This site asks an antibody to bind a surface where positively charged arginines sit among aromatic and aliphatic side chains and exposed loop backbone. Charged, greasy and hydrogen-bonding groups all lie close together. The target is a DUF3791 domain-containing protein from Bacteroidales, possibly just one domain of it, and the binder is an antibody Fv. All structures and binding effects here are computed rather than measured, and may be mistaken.

Target sequence: MSRDKYNMLQYTVALVSEFSAHFGISQQQALNYLVRFKGLAHLEEFYNILHTHSFNDSIDALAKVCRNNGGRL

Starting design: VH: EVQLQQSGPELVKPGASVKISCKASGYSSTNYLLNWVKQSHGKNLEWIGLILTLTSYPRYNQKFKGKATLTVDKSSRTAYMELLSLTSEDSAVYYCARDDILETWYPVWGAGTTVTVSS VL: DIQMTQTTSSLSASLGDRVTISCRASQDISNDLHWYQQKPDGTVNLLIFYASNLQSGVPSRFSGSGSGTDYSLTISNLEQEDIATYFCQQNRDFPDTFGGGTKLEIK

Co-folded model of the target and the binder:
């Protein structure tokens, strides 16, 4: 695993955990939600920008992407 | 399975407020989305909003902001909708309906609460 | 807001008939289209979710089809208990919106 992929994976795990805490859902629910409603795809595409922002700002961005793709959170 | 029990019919005066309830029973996850839907004259269905029951995180249809307030009492598994400054246009049947966070259709509906605003 | 249109407000058919109820969205809703049955007593039941999936416990004579903006509910072999009003719903974008309903009567 490349160093860049490792760093993105670690950021993804942390962001899923913070998303889970923000909405009061399990980490599995948060992961499944972010996958289903395109939030995880957005994170992968815009990782270089997202990881420089606060978790709250990144959570807001992911939630908005999910809502634009049928998500309800 | 999950059932939603709604409070009984309400007869209220114009200008007053009313608070109706929706209680979940049965075995299920304690964290779900509870939707509220207005039905006017036995036909038009309008989505009022939803609330995430564990964190009380609400989302409103812009049309109903300022009219409806959604809350949850987690200990009793009871959701509430308060309607403010009632007019005859608020006379309707109000449904609660549950969806899952991952599956966004409404498999479980309450029986409805009739609100009648007398002029 | 996404507008949902059911052009047929009422429909009369005979027992055993096949009926089709149409629903059109004002924009692509990516199969986030669901069908509900409201009985005369006000009871609301989910029939079809995500355009074509039959809810558990719903008779197989109900089926859904369509994609994009155009969707249909089909009831084959119509039965007396199917007297109801049928609503389509989208929840692709907030706010959720419903069609105006199609009232089904049996002659």
């Amino acid at each position: 695993m490349s160093r860049d992929k490792y760093n993105m994976l670690q950021y993804t795990v942390a962001l899923v955990s913070e998303f889970s805490a923000h909405f009061g859902i399990s980490q599995q629910q948060a992961l499944n939600y972010l996958v289903r409603f395109k939030g995880l795809a957005h994170l992968e595409e815009f990782y270089n920008i997202l990881h420089t922002h606060s978790f709250n700002d990144s959570i807001d961005a992911l939630a908005k992407v999910c809502r634009n793709n049928g998500g309800r959170l | 399975e999950v059932q939603l029990q709604q409070s009984g019919p309400e007869l209220v005066k114009p200008g007053a407020s009313v608070k109706i309830s929706c209680k979940a029973s049965g075995y299920s996850s304690t964290n779900y989305l509870l939707n509220w839907v207005k039905q006017s004259h036995g036909k038009n269905l309008e989505w009022i909003g939803l609330i995430l029951t564990l964190t009380s995180y609400p989302r409103y249809n812009q049309k109903f902001k300022g009219k409806a307030t959604l809350t949850v009492d987690k200990s009793s598994r009871t959701a509430y909708m308060e309607l403010l400054s009632l007019t005859s246009e608020d006379s309707a049947v109000y449904y609660c309906a549950r969806d899952d966070i991952l599956e966004t259709w409404y498999p479980v509906w309450g029986a409805g609460t009739t609100v009648t605003v007398s002029s | 807001d996404i507008q949902m249109t059911q052009t047929t407000s009422s429909l009369s058919a005979s027992l055993g008939d096949r009926v089709t109820i149409s629903c059109r969205a004002s924009q692509d809703i990516s199969n986030d289209l669901h069908w509900y049955q409201q009985k005369p007593d006000g009871t609301v039941n989910l029939l079809i979710f995500y355009a074509s999936n039959l809810q558990s416990g719903v008779p197989s004579r109900f089926s859904g089809s369509g994609s994009g903006t155009d969707y249909s509910l089909t009831i084959s072999n119509l039965e007396q208990e199917d007297i109801a009003t049928y609503f389509c719903q989208q929840n692709r974008d907030f706010p959720d919106t419903f069609g105006g309903g199609t009232k089904l009567e049996i002659k």

Numbering is sequential along each chain, without an antibody numbering scheme. At the start, heavy-chain D99 and light-chain D96 form salt bridges with target R72, while heavy-chain CDR-H2 lies against target F23 and CDR-H3 against target N32, Y33 and R36.

## Variant 1: light-chain 92

The swap is R to D at light-chain position 92, in CDR-L3. The arginine rests on target N69 and hydrogen bonds to its backbone. The variant is predicted to reduce affinity, and the starting design stays. No reliable bound structure emerges, but aspartate is shorter and cannot donate that bond, which may explain the loss.

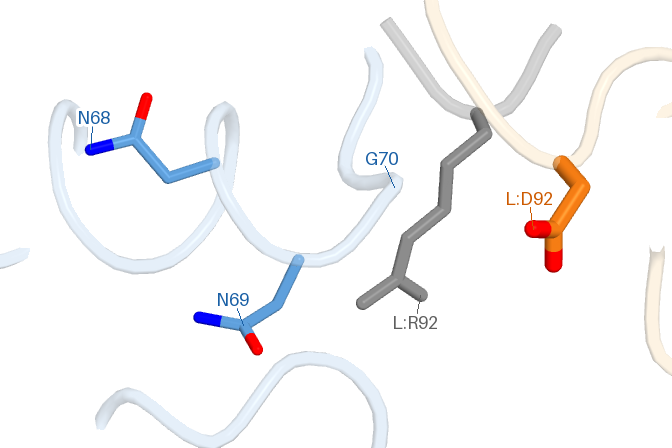
R to D at light-chain position 92 near target N68, N69 and G70, with the old side chain gray, the new one orange and target residues blue. The close-ups each come from a single predicted structure, whose polar contacts are dashed; some don't hold up in repeat predictions, and the text doesn't count them.

## Variant 2: light-chain 96

Here D changes to R at light-chain position 96, the CDR-L3 partner of target R72. Once this swap is introduced, the predicted interaction weakens, and the swap is dropped. The binder's placement is uncertain. Replacing a salt bridge with facing positive charges is the likely cause.

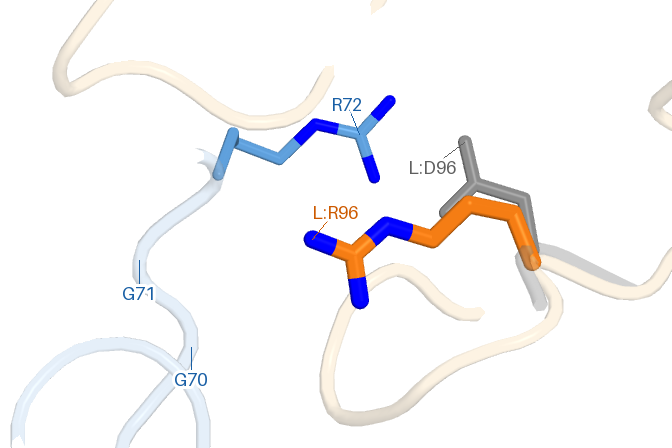
D to R at light-chain position 96, laid onto the earlier design's pose, with target G70, G71 and R72.

## Variant 3: heavy-chain 35, 54, 59 and 104

The heavy-chain swaps are N to D at position 35, L to M at 54, R to F at 59 and T to R at 104. N35 hydrogen bonds to target R72, T104 lies against it, and L54 grazes target G24. R59 leans on target R67 despite their like charges and bonds to the target's L73 backbone.

Predicted affinity goes down, and none is kept. Without a dependable model, blame cannot be assigned, although another arginine beside target R72 is a plausible liability.

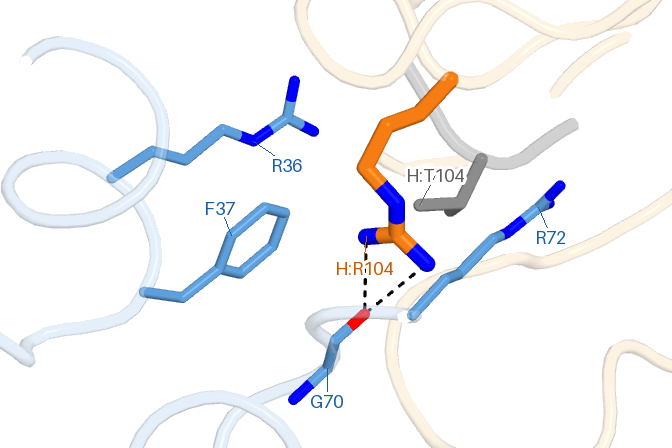
T to R at heavy-chain position 104, with target R36, F37, G70 and R72.

## Variant 4: heavy-chain 54

L becomes S at heavy-chain position 54, in CDR-H2, where leucine only brushes target G24. This swap yields a much tighter predicted binder, which becomes the best design so far.

Serine hydrogen bonds to the backbone of target F23 and sits against G24. Heavy-chain T55 also settles onto target F23, and heavy-chain D99 onto target R72. Glycine offers leucine little to grip, so a small hydroxyl-bearing residue probably suits this exposed backbone better.

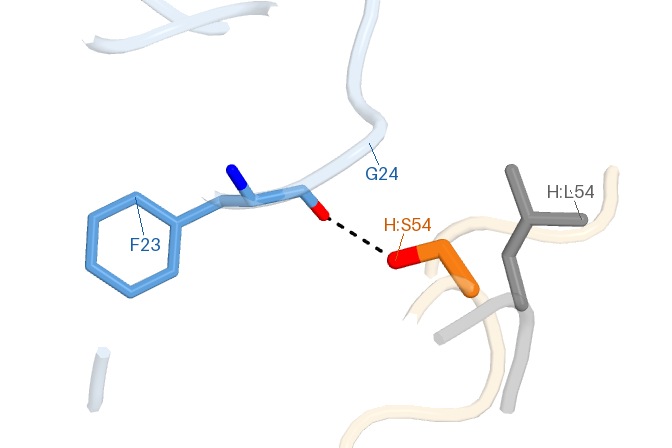
L to S at heavy-chain position 54, with target F23 and G24.

## Variant 5: heavy-chain 54, 59, 104 and 105

The heavy chain takes S to M at position 54, R to D at 59, T to D at 104 and W to E at 105. S54 and R59 bond to the target backbone at F23 and L73 respectively, T104 touches target R72, and W105 skims target R36.

Together these are predicted to reduce affinity greatly, and they are discarded. No trustworthy complex is obtained. Losing the serine hydroxyl may contribute, but its effect is not isolated.

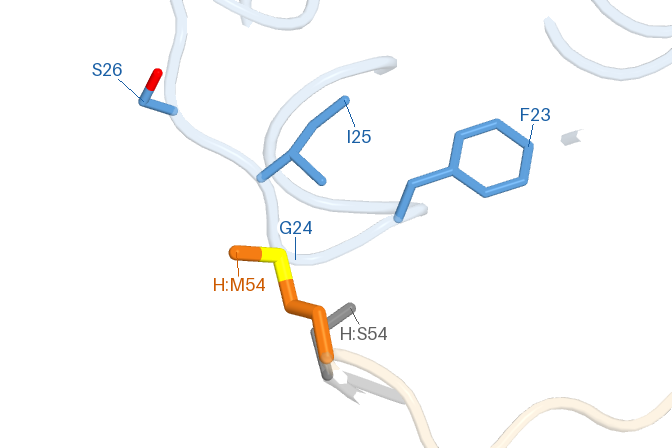
S to M at heavy-chain position 54, laid onto the earlier design's pose, with target F23, G24, I25 and S26.

## Variant 6: light-chain 91

N changes to E at light-chain position 91, a CDR-L3 residue in faint contact with target R72. With glutamate in place, the modelled interaction weakens, so N91 stays.

E91 lies against target R72 and bonds to it through its own backbone, but forms no salt bridge. Heavy-chain N35 loses its bond to that arginine, and heavy-chain D99 its close packing. The extra acid seems to disturb an already well-supplied pocket.

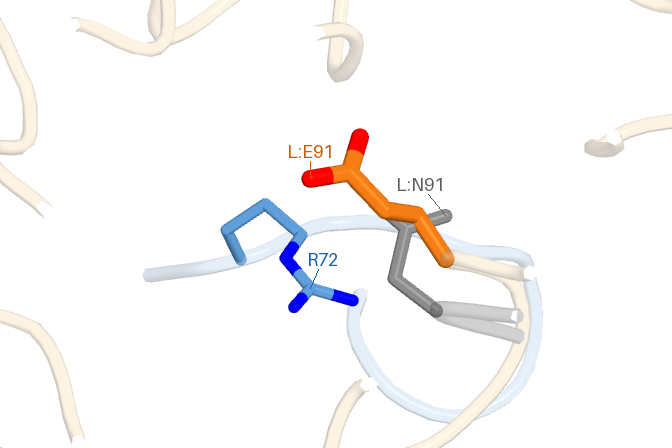
N to E at light-chain position 91, with target R72.

## Variant 7: heavy-chain 52

The swap is L to N at heavy-chain position 52, where leucine nestles against target F23 and L73. Predicted affinity falls sharply, and leucine is retained. The model gives no convincing arrangement, but a polar amide is probably a poor partner for these greasy side chains.

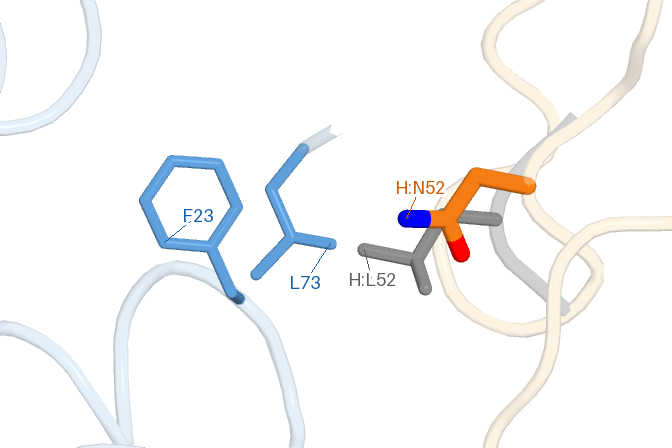
L to N at heavy-chain position 52, with target F23 and L73.

## Variant 8: heavy-chain 31, 55, 56 and 102

The heavy-chain swaps are N to S at position 31, T to R at 55, S to G at 56 and L to E at 102. N31 now only grazes target G24, I25 and Q29, T55 rests on target F23, and S56 has no lasting contact. L102 lies against target N32 and Y33, with its backbone bonded to target R36. The set yields a tighter predicted binder and is carried forward as the best design so far.

S31 bonds to the target's G24 backbone, touches I25 and reaches Q29 through its own backbone. R55 stretches over target F23 and G24 to bond with the A21 and H22 backbone. E102 keeps leucine's contacts and adds a hydrogen bond to target Q29, while G56 stays clear. Heavy-chain S54 and Y57 gain bonds to target backbone too. This wider polar network probably helps, though no single swap can be credited.

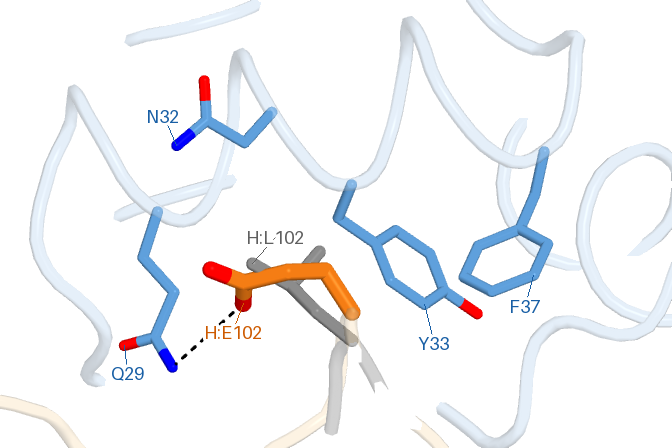
L to E at heavy-chain position 102, with target Q29, N32, Y33 and F37.

## Variant 9: light-chain 91

N becomes T at light-chain position 91, on the fringe of target G70 and R72. The change is predicted to be about neutral for affinity and is not adopted. Threonine is just as peripheral. Elsewhere, light-chain D32 gains a salt bridge with target R36 while heavy-chain R59 and E102 lose hydrogen bonds, shifts that may offset each other.

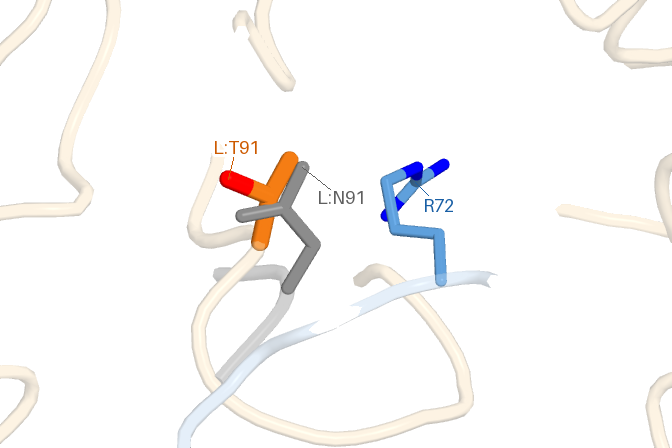
N to T at light-chain position 91, with target R72.

## Variant 10: heavy-chain 57

Y changes to N at heavy-chain position 57. This CDR-H2 tyrosine lies on target F23 and bonds to the target's H22 backbone. Once asparagine is introduced, the predicted interaction weakens, and Y57 stays. N57 makes no lasting contact, and heavy-chain R59 releases target L73. The short side chain apparently cannot cover the surface that the ring does.

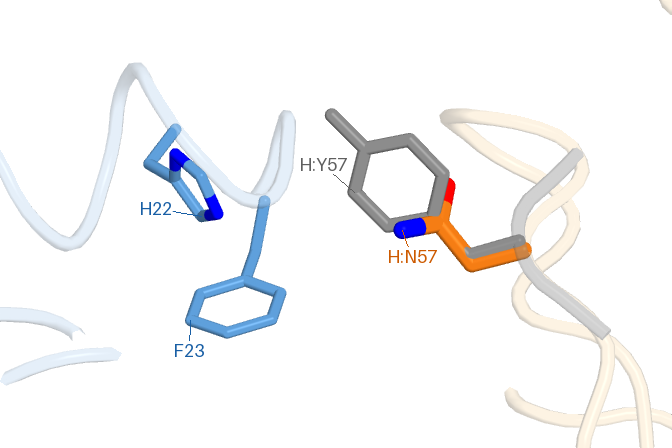
Y to N at heavy-chain position 57, with target H22 and F23.

## Variant 11: heavy-chain 50, 59 and 101, light-chain 92

The heavy chain takes L to I at position 50, R to N at 59 and I to V at 101, and the light chain R to G at 92. L50 touches target R72, R59 bonds to the target's L73 backbone, and I101 contacts target Y33 and L73. R92 now bonds to the target's N68 backbone while resting on N69.

Predicted affinity drops steeply, and the set is left behind. I50 and V101 preserve the packing, with V101 also touching target I25. N59 loses contact and G92 retains very little, so the missing arginine bonds are the likelier cause.

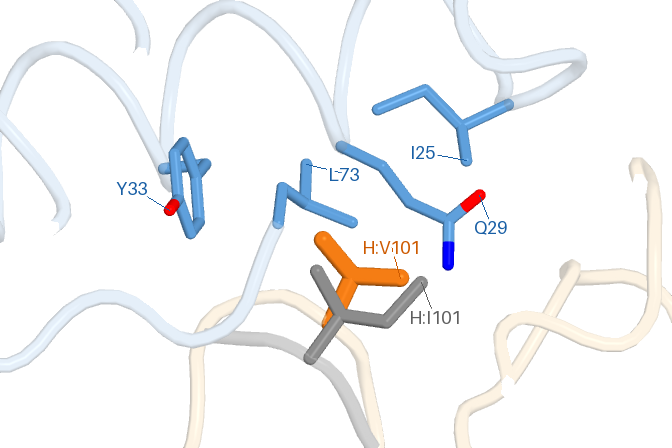
I to V at heavy-chain position 101, with target I25, Q29, Y33 and L73.

## Variant 12: heavy-chain 30, 52 and 106, light-chain 50

The heavy-chain swaps are T to V at position 30, L to I at 52 and Y to I at 106, joined by light-chain Y to I at 50. L52 sits against target F23 and L73, while the others, in order, skim target Q29, R72 and R36.

The combination yields a much looser predicted binder and is not kept. The new residues meet the same partners, V30 more closely, so their contacts explain little. Heavy-chain L33 and T104 both slip off target R72, which suggests an indirect loss of fit.

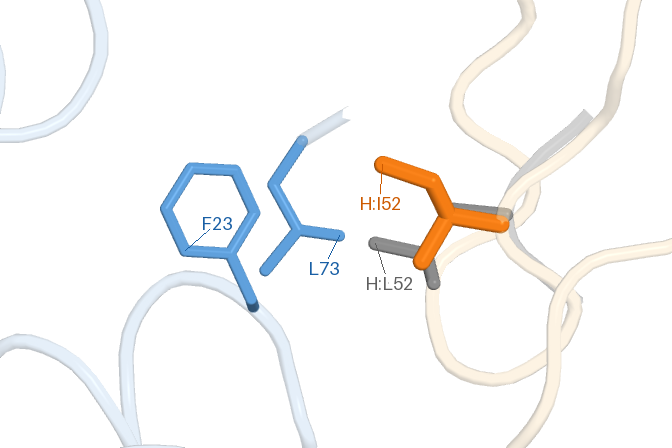
L to I at heavy-chain position 52, with target F23 and L73.

## Variant 13: heavy-chain 33

L becomes R at heavy-chain position 33, in CDR-H1, where leucine flanks target R72. This is predicted to be an affinity-reducing change, so L33 remains. R33 still touches target R72 and bonds to its backbone, but heavy-chain Y57, I101 and E102 each give up a contact. Crowding and like charge probably outweigh the new bond.

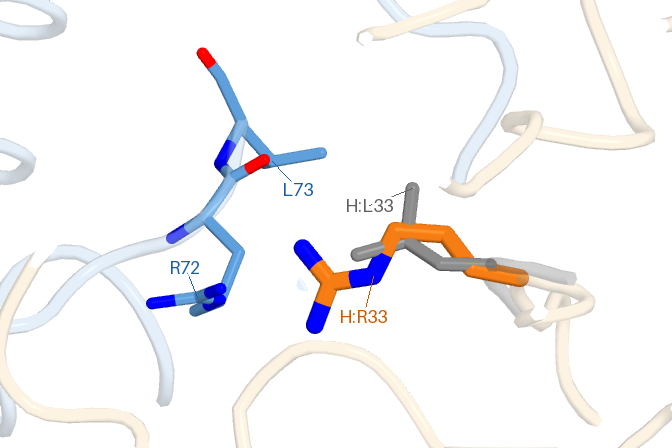
L to R at heavy-chain position 33, with target R72 and L73.

## Variant 14: heavy-chain 50, 57, 102 and 103

The heavy chain takes L to I at position 50, Y to Q at 57, E to R at 102 and E to Y at 103. L50 touches target R72, Y57 holds target H22 and F23, E102 engages target Q29, N32, Y33 and R36, and E103 brushes R36.

With these swaps, the modelled interaction weakens greatly, and they are dropped. I50 and Y103 change little, but Q57 only skims target F23 and R102 keeps only target N32. The lost ring and the reversed charges near target R36 could both contribute.

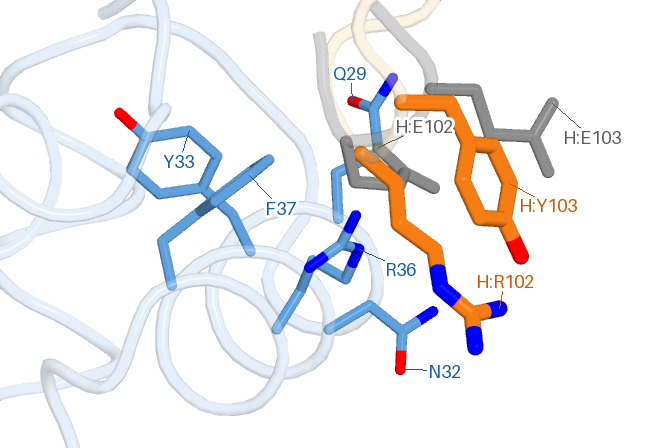
E to R at heavy-chain position 102 and E to Y at 103, with target Q29, N32, Y33, R36 and F37.

## Variant 15: light-chain 94

F changes to L at light-chain position 94, where the CDR-L3 ring lies against target R72. Predicted affinity stays about the same, and F94 is kept. Leucine makes only slight contact with the arginine, and light-chain R92 loses its bond to target N68. The ring therefore seems to add little that leucine cannot supply.

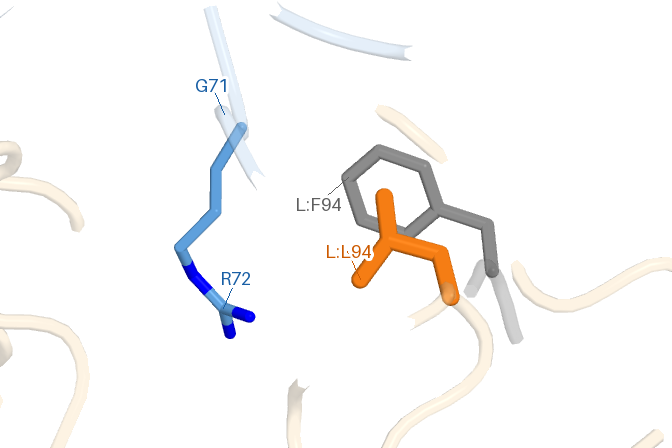
F to L at light-chain position 94, with target G71 and R72.

## Variant 16: light-chain 91

The swap is N to L at light-chain position 91, at the edge of target G70 and R72. It yields a predicted binder roughly equivalent to the best design so far, which stands. Leucine remains marginal, and heavy-chain E102 loses some contact with target Q29 and Y33. Taken with threonine and glutamate, this suggests that position 91 tolerates uncharged residues better than an acid.

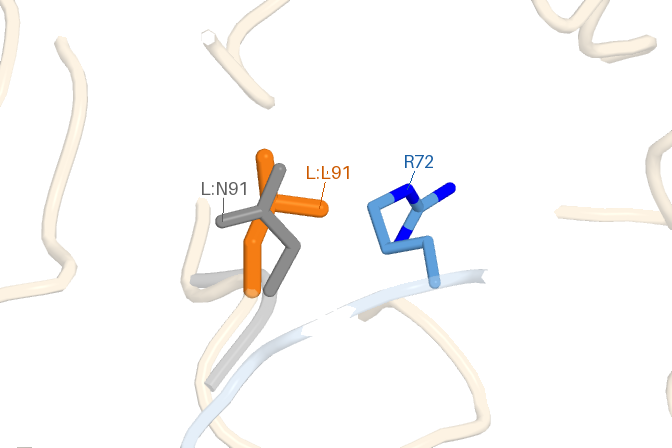
N to L at light-chain position 91, with target R72.

## Variant 17: heavy-chain 57

Y becomes F at heavy-chain position 57, where tyrosine covers target F23 and bonds to the target's H22 backbone. The swap is predicted to be roughly affinity-neutral and is not taken forward. Phenylalanine lacks the bond but lies against both residues. Set beside the asparagine result, this suggests that the ring matters more than the hydroxyl.

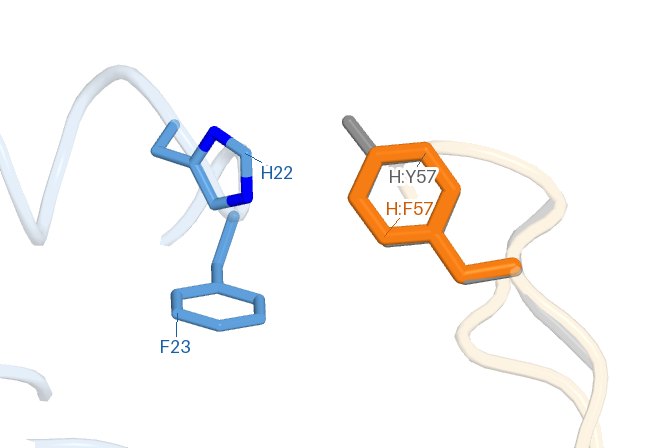
Y to F at heavy-chain position 57, with target H22 and F23.

## Variant 18: heavy-chain 31 and 100, light-chain 32 and 96

The heavy chain takes S to I at position 31 and D to M at 100, and the light chain D to F at 32 and D to M at 96. S31 engages target G24, I25 and Q29, and D100 grazes Q29. D32 has no stable contact, while D96 pairs with target R72.

Once these are introduced, the predicted interaction becomes far weaker, and none is kept. I31 retains only target I25, M100 brushes target R72, and F32 meets target F37 and G70. M96 touches R72 without a salt bridge, and heavy-chain N35 loses its bond there. Added greasy contact apparently cannot repay the lost polar pairing.

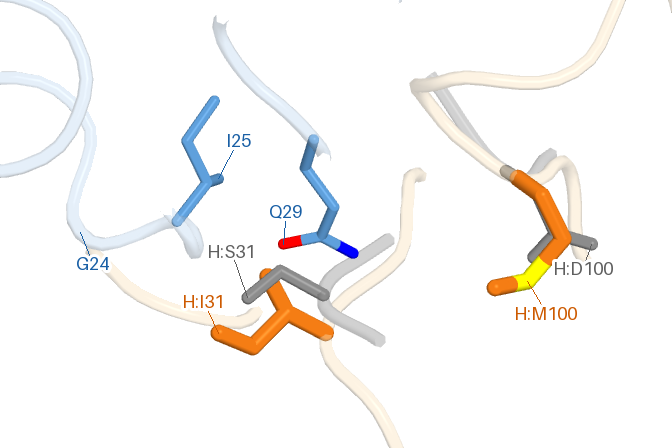
S to I at heavy-chain position 31 and D to M at 100, with target G24, I25 and Q29.

## The resulting design

The overall best is variant 8, which carries heavy-chain S31, S54, R55, G56 and E102 with the light chain unchanged. It is predicted to bind far more tightly than the start, and its interface is modelled with confidence.

Final design: VH: EVQLQQSGPELVKPGASVKISCKASGYSSTSYLLNWVKQSHGKNLEWIGLILTSRGYPRYNQKFKGKATLTVDKSSRTAYMELLSLTSEDSAVYYCARDDIEETWYPVWGAGTTVTVSS VL: DIQMTQTTSSLSASLGDRVTISCRASQDISNDLHWYQQKPDGTVNLLIFYASNLQSGVPSRFSGSGSGTDYSLTISNLEQEDIATYFCQQNRDFPDTFGGGTKLEIK

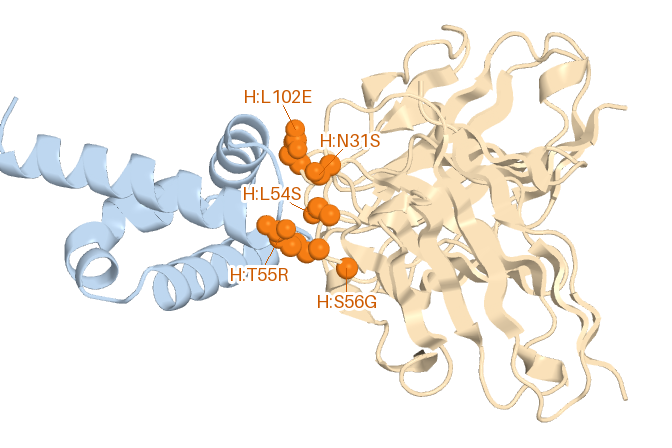
The whole final complex, with the target pale blue, the binder pale orange and side chains that differ from the start as orange spheres.

## What this target wants

Around target R72, the predictions favor acids at light-chain 96 and heavy-chain 99, a hydrogen bond from heavy-chain N35, and uncharged packing from heavy-chain L33, L50 and T104. They disfavor arginine at heavy-chain 33 or light-chain 96, and an extra glutamate at light-chain 91. Uncharged swaps at light-chain 91, and leucine at light-chain 94, make little predicted difference.

Target F23 and L73 appear to want greasy partners: leucine at heavy-chain 52, an aromatic ring at 57 and isoleucine at 101. Asparagine at 52 or 57 is best avoided.

Along the target backbone from A21 to G24, the predictions favor hydrogen-bond donors, most clearly a small serine at heavy-chain 54. Heavy-chain S31 and R55, and E102 beside target Q29, are supported only as a group. Light-chain R92 and heavy-chain R59 reach other stretches of target backbone, and every variant that replaces either has lower predicted affinity, although R59 is never changed alone.